Student: The target is a DUF4158 domain-containing protein from the Bacillus cereus group.

Target sequence: MVSMQETAYPRLKSCPNYKELEKLFSPTSSEISWVKQKARNPFSQLGLLTMLKTFQCLNYFLPIRDTSSVIIEHIARKAKLDSPDQAEWDSYHRSGTGIRQIAMIREYRQAKIFNNQTHQIM

Starting binder: MSEEERKELIEDILFKREVQNELLDLFLDEVESGELSPEAFWDERDIVSEIFKKYPAKEAIKRHLERLKKRKSKVTSKVYKIAKEKFGEDL

The predicted pose of the binder on its target:
Amino acid sequence: MVSMQETAYPRLKSCPNYKELEKLFSPTSSEISWVKQKARNPFSQLGLLTMLKTFQCLNYFLPIRDTSSVIIEHIARKAKLDSPDQAEWDSYHRSGTGIRQIAMIREYRQAKIFNNQTHQIM
Amino acid sequence: MSEEERKELIEDILFKREVQNELLDLFLDEVESGELSPEAFWDERDIVSEIFKKYPAKEAIKRHLERLKKRKSKVTSKVYKIAKEKFGEDL
Repeated sequence: MVSMQETAYPRLKSCPNYKELEKLFSPTSSEISWVKQKARNPFSQLGLLTMLKTFQCLNYFLPIRDTSSVIIEHIARKAKLDSPDQAEWDSYHRSGTGIRQIAMIREYRQAKIFNNQTHQIM
Repeated sequence: MSEEERKELIEDILFKREVQNELLDLFLDEVESGELSPEAFWDERDIVSEIFKKYPAKEAIKRHLERLKKRKSKVTSKVYKIAKEKFGEDL
């Protein structure tokens, strides 16, 4: 899914195939539970989950408006979430919600790194 | 290109990504302080990303600093600190 070309910059494909979607963009049950704990409504849950999965691939936050609808729809399907309409996405991007969710994802990743280190020590 | 040249290119790109992730914290600070709106956050982040793609990392940070100084951002001193840590010298 991530392509390394002459510039070596990781990028998302505009149209990933089925294997790439399953391998890279299928949220785990733990990730689904986490977003349901952290966001109140399905649209915010989908935004948070989508940014989490794309950041895991790119190590770079991609706004939802720049994320392929194929990826968003796959994540929504796996998490059993309805996709919001464009007006709801526009509102999400103009609000502070997406910015606060970036901070949540950074915290989530830090906690996961710490747990891995503690597990190896134990 | 030679093996050494290829390795240097890859290391440069990874380094640029690392720097941009550290700068992300400062973009978040600007939104929290009210210096950037949420919409402007994405626009500024995208502009800086394009600068990092186009220029070497040291030049990219200099250009980011110029933009921060023009808007008198409170995070400018923190970016100088990141630059000194990454390059071992003042910009």

All structures and binding effects discussed here are predictions, not measurements.

Might you tell me if N21D/W42Y/F52I makes this a weaker binder?

Tutor: Yes, it is predicted to be far weaker, with no reliable placement on the target. In the starting design, our reference, binder Asn21 hydrogen-bonds to the backbone of target Asn59, and binder Trp42 rests against target Pro63, Ile99 and Ile102. Binder Phe52 only grazes the target. A charge at 21 or a smaller ring at 42 could be responsible, but this round cannot separate them.

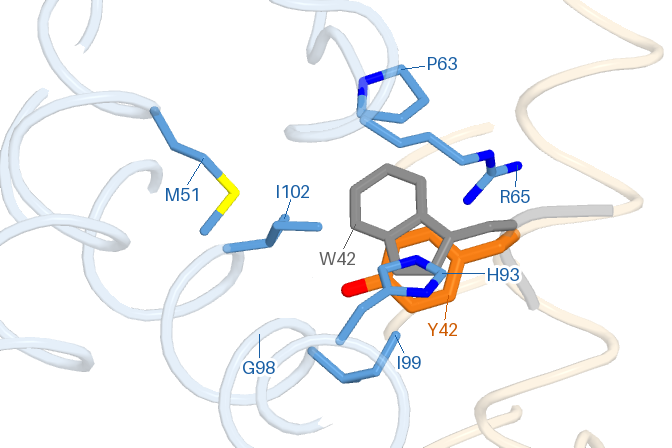
W42Y near target Pro63, Ile99 and Ile102, with the old side chain gray, the new one orange and target residues blue. Only one of the repeated predictions is pictured each time, with dashes for its possible hydrogen bonds; a bond that most other predictions lack is treated as absent in the text.

Student: Does the K16V/L24M/R45Y variant still hold onto the target as well as before?

Tutor: Yes, about as well in the prediction, so the reference stays. The binder shifts, and Met24 loses leucine's contacts with target Phe61, Ile102 and Arg106. Tyr45 trades arginine's hydrogen bonds for packing against target Phe61 and Pro63, while position 16 remains peripheral. Gains such as a salt bridge from binder Asp25 to target Arg109 may offset the losses.

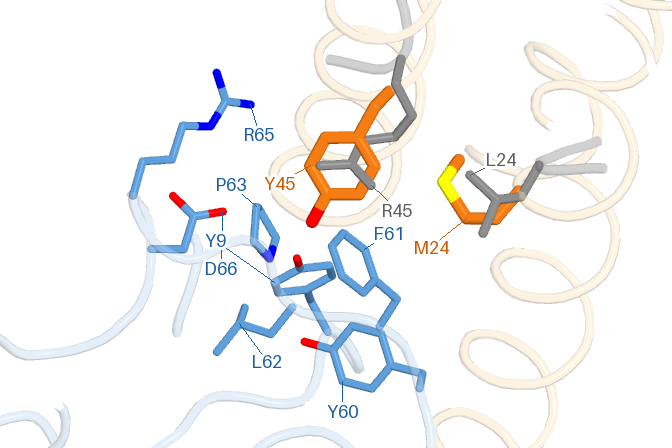
R45Y and L24M, with target Tyr60, Phe61 and Pro63.

Student: How is the thermodynamic favourability of binding affected by K16M/F41P?

Tutor: It is predicted to fall sharply, and no dependable complex emerges. Binder Phe41, in helix 2, normally lies against target Ile99 and Ile102. Proline removes that ring and tends to disrupt helices, making it a likelier culprit than the peripheral mutation at 16.

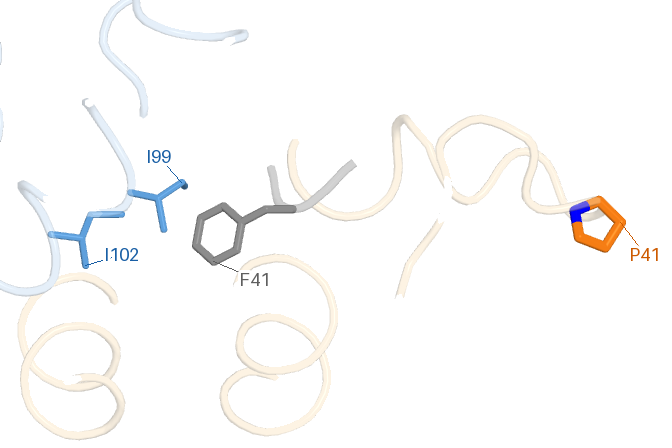
F41P laid onto the reference pose, with target Ile99 and Ile102.

Student: Does R45M make this a weaker binder?

Tutor: Not weaker, just about equivalent, as modelled. Binder Arg45 hydrogen-bonds to target Tyr60 and the Phe61 backbone, whereas methionine only brushes Phe61. Binder Glu39, Trp42 and Asp43 gain contacts with target Arg94, which may compensate. Arg45 seems dispensable here, though the mutation is not kept.

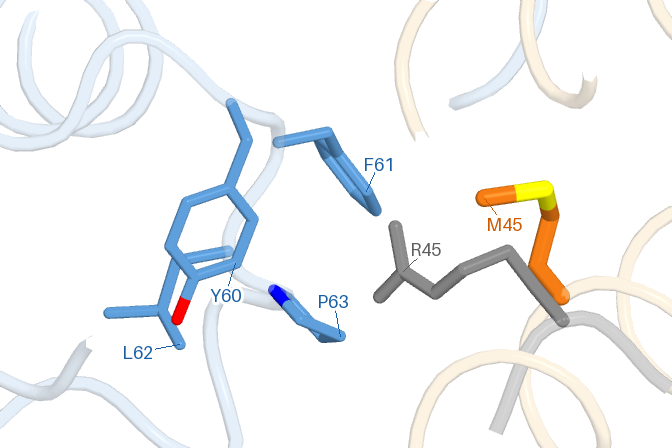
R45M, with target Tyr60, Phe61 and Pro63.

Student: Does N21D/L28Y hold on as well as the reference?

Tutor: No, its predicted hold is far poorer, with no trustworthy bound arrangement. Aspartate lacks the amide hydrogens that binder Asn21 can donate to the backbone of target Asn59. Tyrosine may also be too bulky where binder Leu28 meets target Ile102. Either could account for the loss.

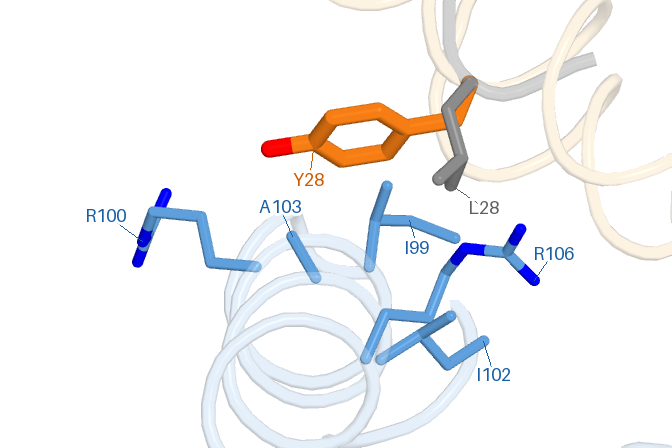
L28Y, with target Ile99, Ile102, Ala103 and Arg106.

Student: What does P38M do to the favourability of binding?

Tutor: The computed favourability drops steeply. Binder Pro38, at the start of helix 2, nestles against target Ser95 and Gly96. A long methionine may not fit this close approach, though the variant's placement is too uncertain to show that.

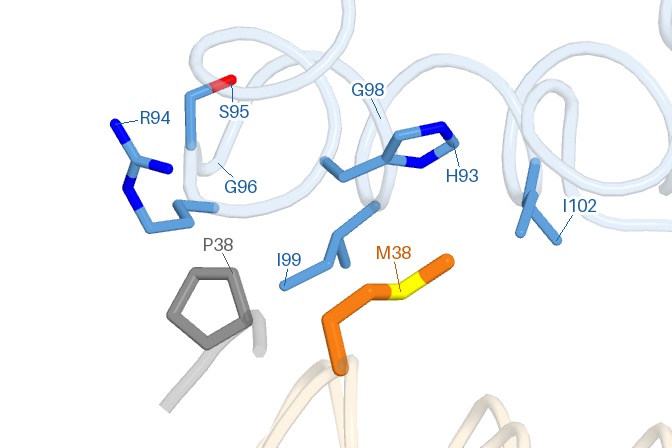
P38M, with target Ser95, Gly96 and Ile99.

Student: I was wondering whether L28V weakens the binder.

Tutor: It is predicted to be stronger, in fact, and becomes the reference. The smaller side chain in helix 1 touches target Ile99 instead of Ile102. Binder Asp46 also no longer sits close to target Asp66, so relief of charge repulsion may contribute.

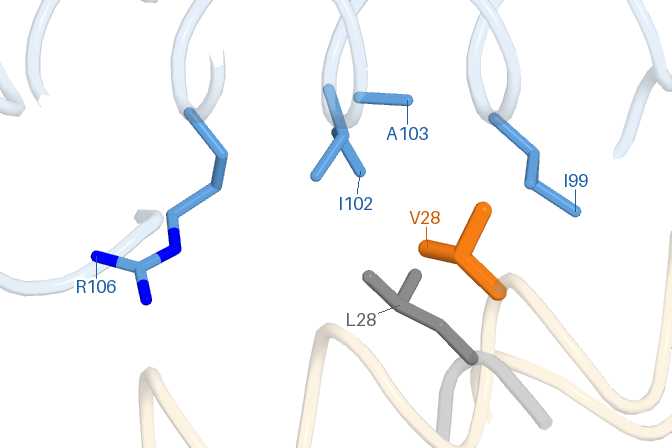
L28V, with target Ile99, Ile102 and Ala103.

Student: Does R17L/N21D/F41Y still hold onto the target as well?

Tutor: No, far less well by prediction, and it finds no convincing position. Binder Arg17 hydrogen-bonds to the backbone of target Pro10 and Leu58, which a leucine side chain cannot do. Tyr41 adds a hydroxyl where phenylalanine meets target Ile99 and Ile102. N21D again accompanies a large loss, but never on its own.

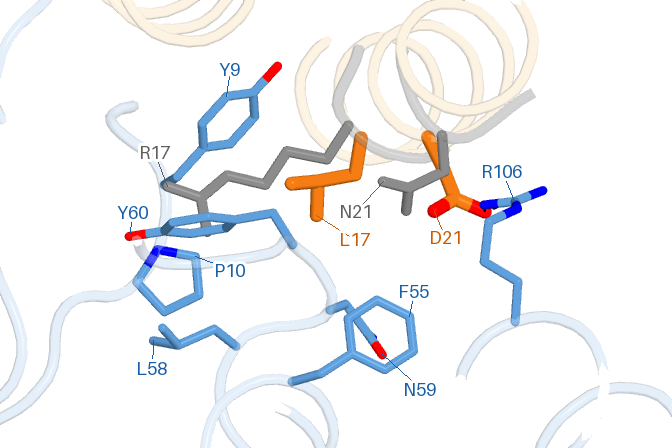
R17L and N21D, with target Pro10, Phe55, Leu58 and Asn59.

Student: How does N21L/P38D affect the favourability of binding?

Tutor: It goes up in the prediction, and both mutations join Val28 in the reference. Leu21 exchanges hydrogen bonds for packing against target Phe55, Asn59, Phe61 and Arg106. Asp38 hydrogen-bonds to the backbone of target Gly96 and touches Ile99, while binder Trp42 gains hydrogen bonds to the backbone of target Arg94 and Ser95. A short polar residue may suit 38 better than methionine does, but neither mutation can take sole credit.

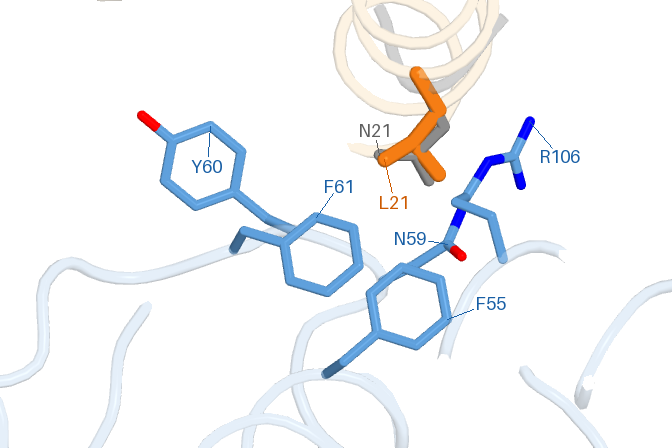
N21L, with target Phe55, Asn59, Phe61 and Arg106.

Student: Would D38G/E39G make this a weaker binder?

Tutor: Yes, far weaker is the expectation, with no well-defined complex. Gly38 lacks the side chain that reaches target Gly96 and Ile99, while the replaced Glu39 only skims target Arg94. Adjacent glycines may also loosen the start of the binder's helix 2.

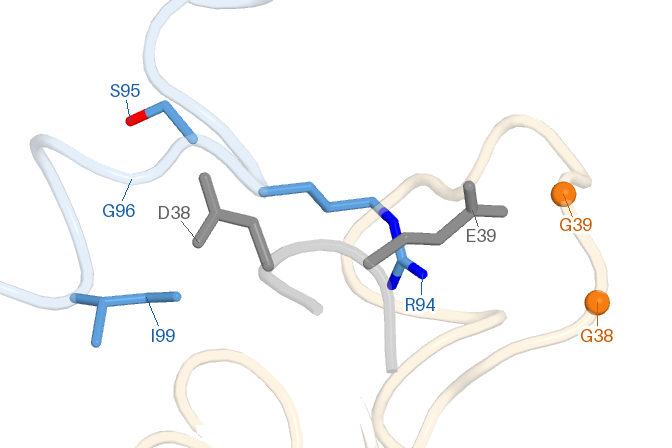
D38G/E39G laid onto the reference pose, with target Arg94, Gly96 and Ile99.

Student: Does the D25F variant keep its hold?

Tutor: No, its modelled hold is much poorer. Binder Asp25 forms a salt bridge with target Arg106. Phenylalanine instead packs against target Phe61, Ile102 and Arg106, but the binder shifts and its Arg17 loses the hydrogen bonds to target Pro10 and Leu58. New salt bridges from binder Asp29 and Glu32 to Arg106 apparently cannot make up for that.

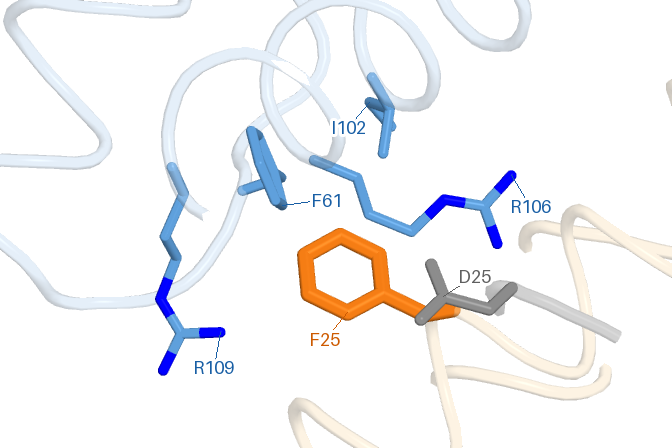
D25F, with target Phe61, Ile102 and Arg106.

Student: How is the favourability of binding affected by L24Q?

Tutor: It is predicted to go down. Binder Leu24 lies against target Phe61 and Ile102, and glutamine keeps only the Ile102 contact. Binder Leu21 also loses touch with target Arg106. A polar amide is probably a poor match for this hydrophobic patch.

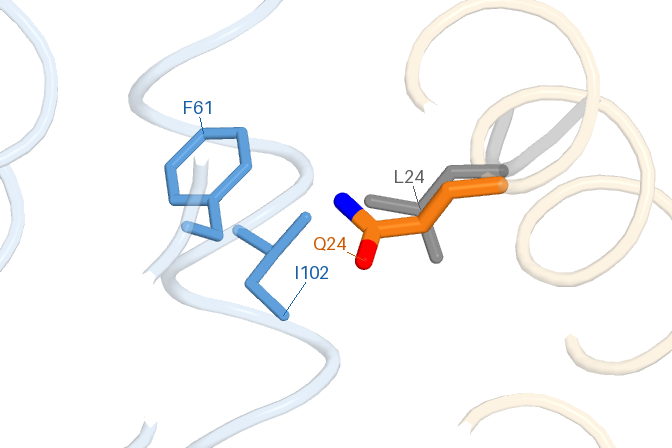
L24Q, with target Phe61 and Ile102.

Student: Can you tell me if L21V/L24Y/D46E weakens binding?

Tutor: Yes, greatly, according to the prediction, which leaves the binder's position unresolved. Valine may fall short of target Phe55 and Phe61, which Leu21 reaches, and tyrosine may crowd the site Leu24 occupies. Glu46 keeps the charge but could alter the salt bridge to target Arg94. Their separate effects are unknown.

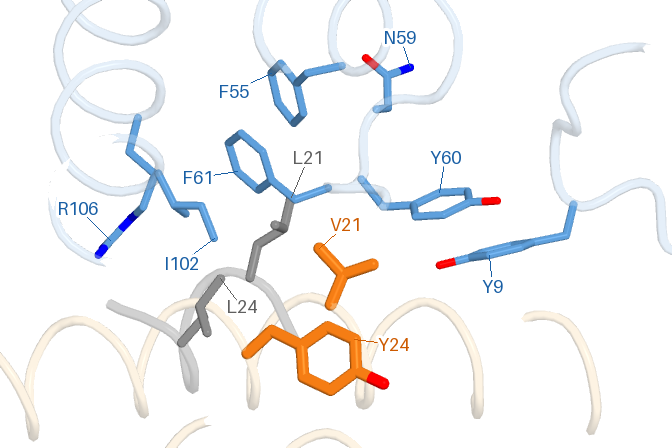
L21V and L24Y, with target Phe55, Phe61 and Ile102.

Student: Does L24I/R45M hold on as well as the reference?

Tutor: No, it is expected to hold far less well. Ile24 keeps target Phe61 but loses Ile102, and the binder shifts, breaking hydrogen bonds from its Arg17 and Asp38. Position 45 makes only glancing contact either way. Since R45M alone is about neutral in the starting design, suspicion falls on isoleucine's different branching.

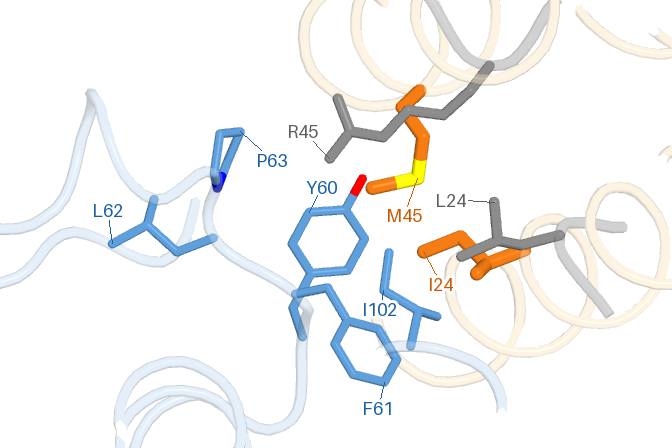
L24I/R45M, with target Phe61, Pro63 and Ile102.

Student: What happens to the favourability of binding with D25N/R45Q?

Tutor: It falls a long way in the prediction. Asn25 still touches target Arg106 but cannot form the salt bridge, and Gln45 makes no lasting contact. The binder moves, and its Trp42 loses target Ile102. Although binder Asp29 now pairs with Arg106, the missing charge at 25 seems the likelier cause.

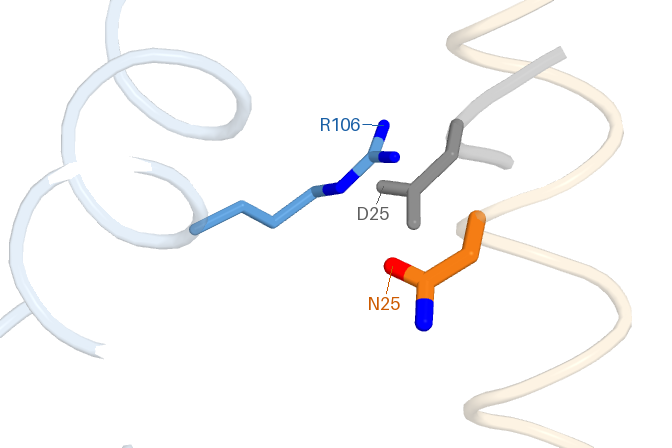
D25N, with target Arg106.

Student: Does L21N/V28L/H64Q make this a weaker binder?

Tutor: Not weaker but stronger, as predicted, and it becomes the reference. The restored Asn21 hydrogen-bonds to the backbone and side chain of target Asn59 while touching Phe55. Leu28 rests against target Ile102 and Ala103, where valine in this background makes only faint contact. These gains may outweigh binder Asp38 losing its hydrogen bond to target Gly96. Position 64, in helix 3, has no persistent target contact before or after, so contacts cannot explain any part it plays.

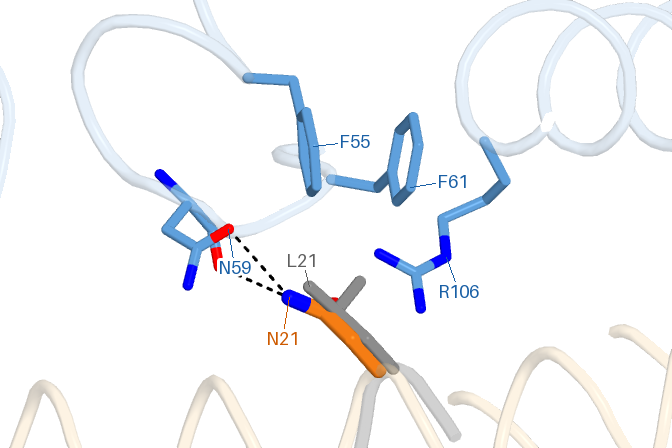
L21N, with target Phe55, Asn59 and Phe61.

Student: Does R17G/E39D/D46E still hold on as well as before?

Tutor: No, its computed hold is far weaker. Gly17 loses arginine's hydrogen bonds to the backbone of target Tyr9, Pro10 and Leu58. The binder shifts, and its Glu18 and Asn21 lose hydrogen bonds to target Asn59. Asp39 preserves the contacts with target Arg94, while Glu46 switches from Arg94 to target Arg65. Losing Arg17 is the most plausible cause, though it is not isolated.

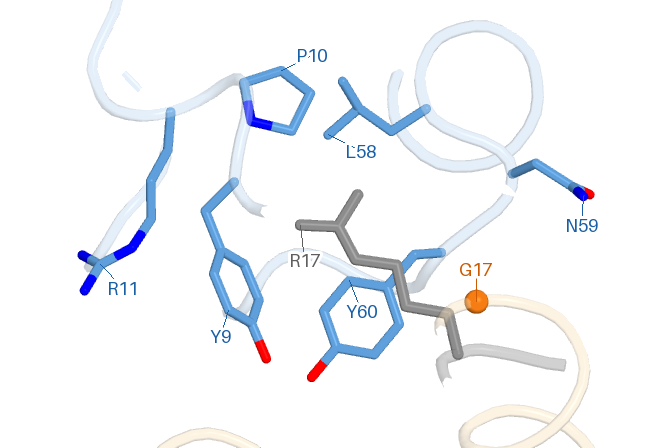
R17G, with target Tyr9, Pro10, Leu58 and Asn59.

Student: Which design comes out best overall?

Tutor: The reference reached with L21N/V28L/H64Q: MSEEERKELIEDILFKREVQNELLDLFLDEVESGELSDEAFWDERDIVSEIFKKYPAKEAIKRQLERLKKRKSKVTSKVYKIAKEKFGEDL

It is predicted to bind far better than the start, with a confidently modelled interface. Because positions 21 and 28 have reverted, it differs only by P38D/H64Q. Asp38 is the one that touches the target, but neither mutation is tested alone.

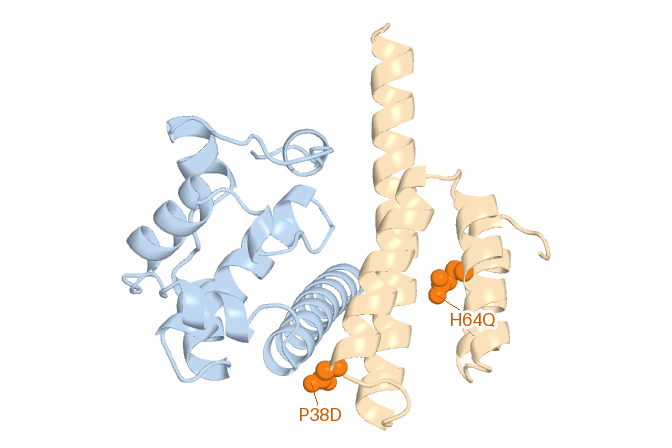
The final complex, with the target pale blue, the binder pale orange and the P38D/H64Q side chains as orange spheres.

Student: So what does this target want from a binder?

Tutor: On binder helix 1, the predictions favor Arg17 bonding to the target backbone around Pro10 and Leu58, Leu24 fitting against target Phe61 and Ile102, and a negative Asp25 facing target Arg106. Position 21 suits a neutral asparagine bonded to target Asn59, with leucine a workable alternative. Position 28 suits leucine or valine, depending on the background.

On helix 2, they favor Asp38 and the aromatic Phe41 and Trp42 against the target surface around Ile99, with acidic residues at 39, 43 and 46 surrounding target Arg94. Binder position 45 appears more tolerant.

They argue against glutamine at 24, phenylalanine at 25 and methionine at 38. Less directly, from combined mutations, they discourage removing Arg17, putting aspartate at 21, reshaping Leu24, neutralizing Asp25, and placing glycines at 38 and 39 or proline at 41.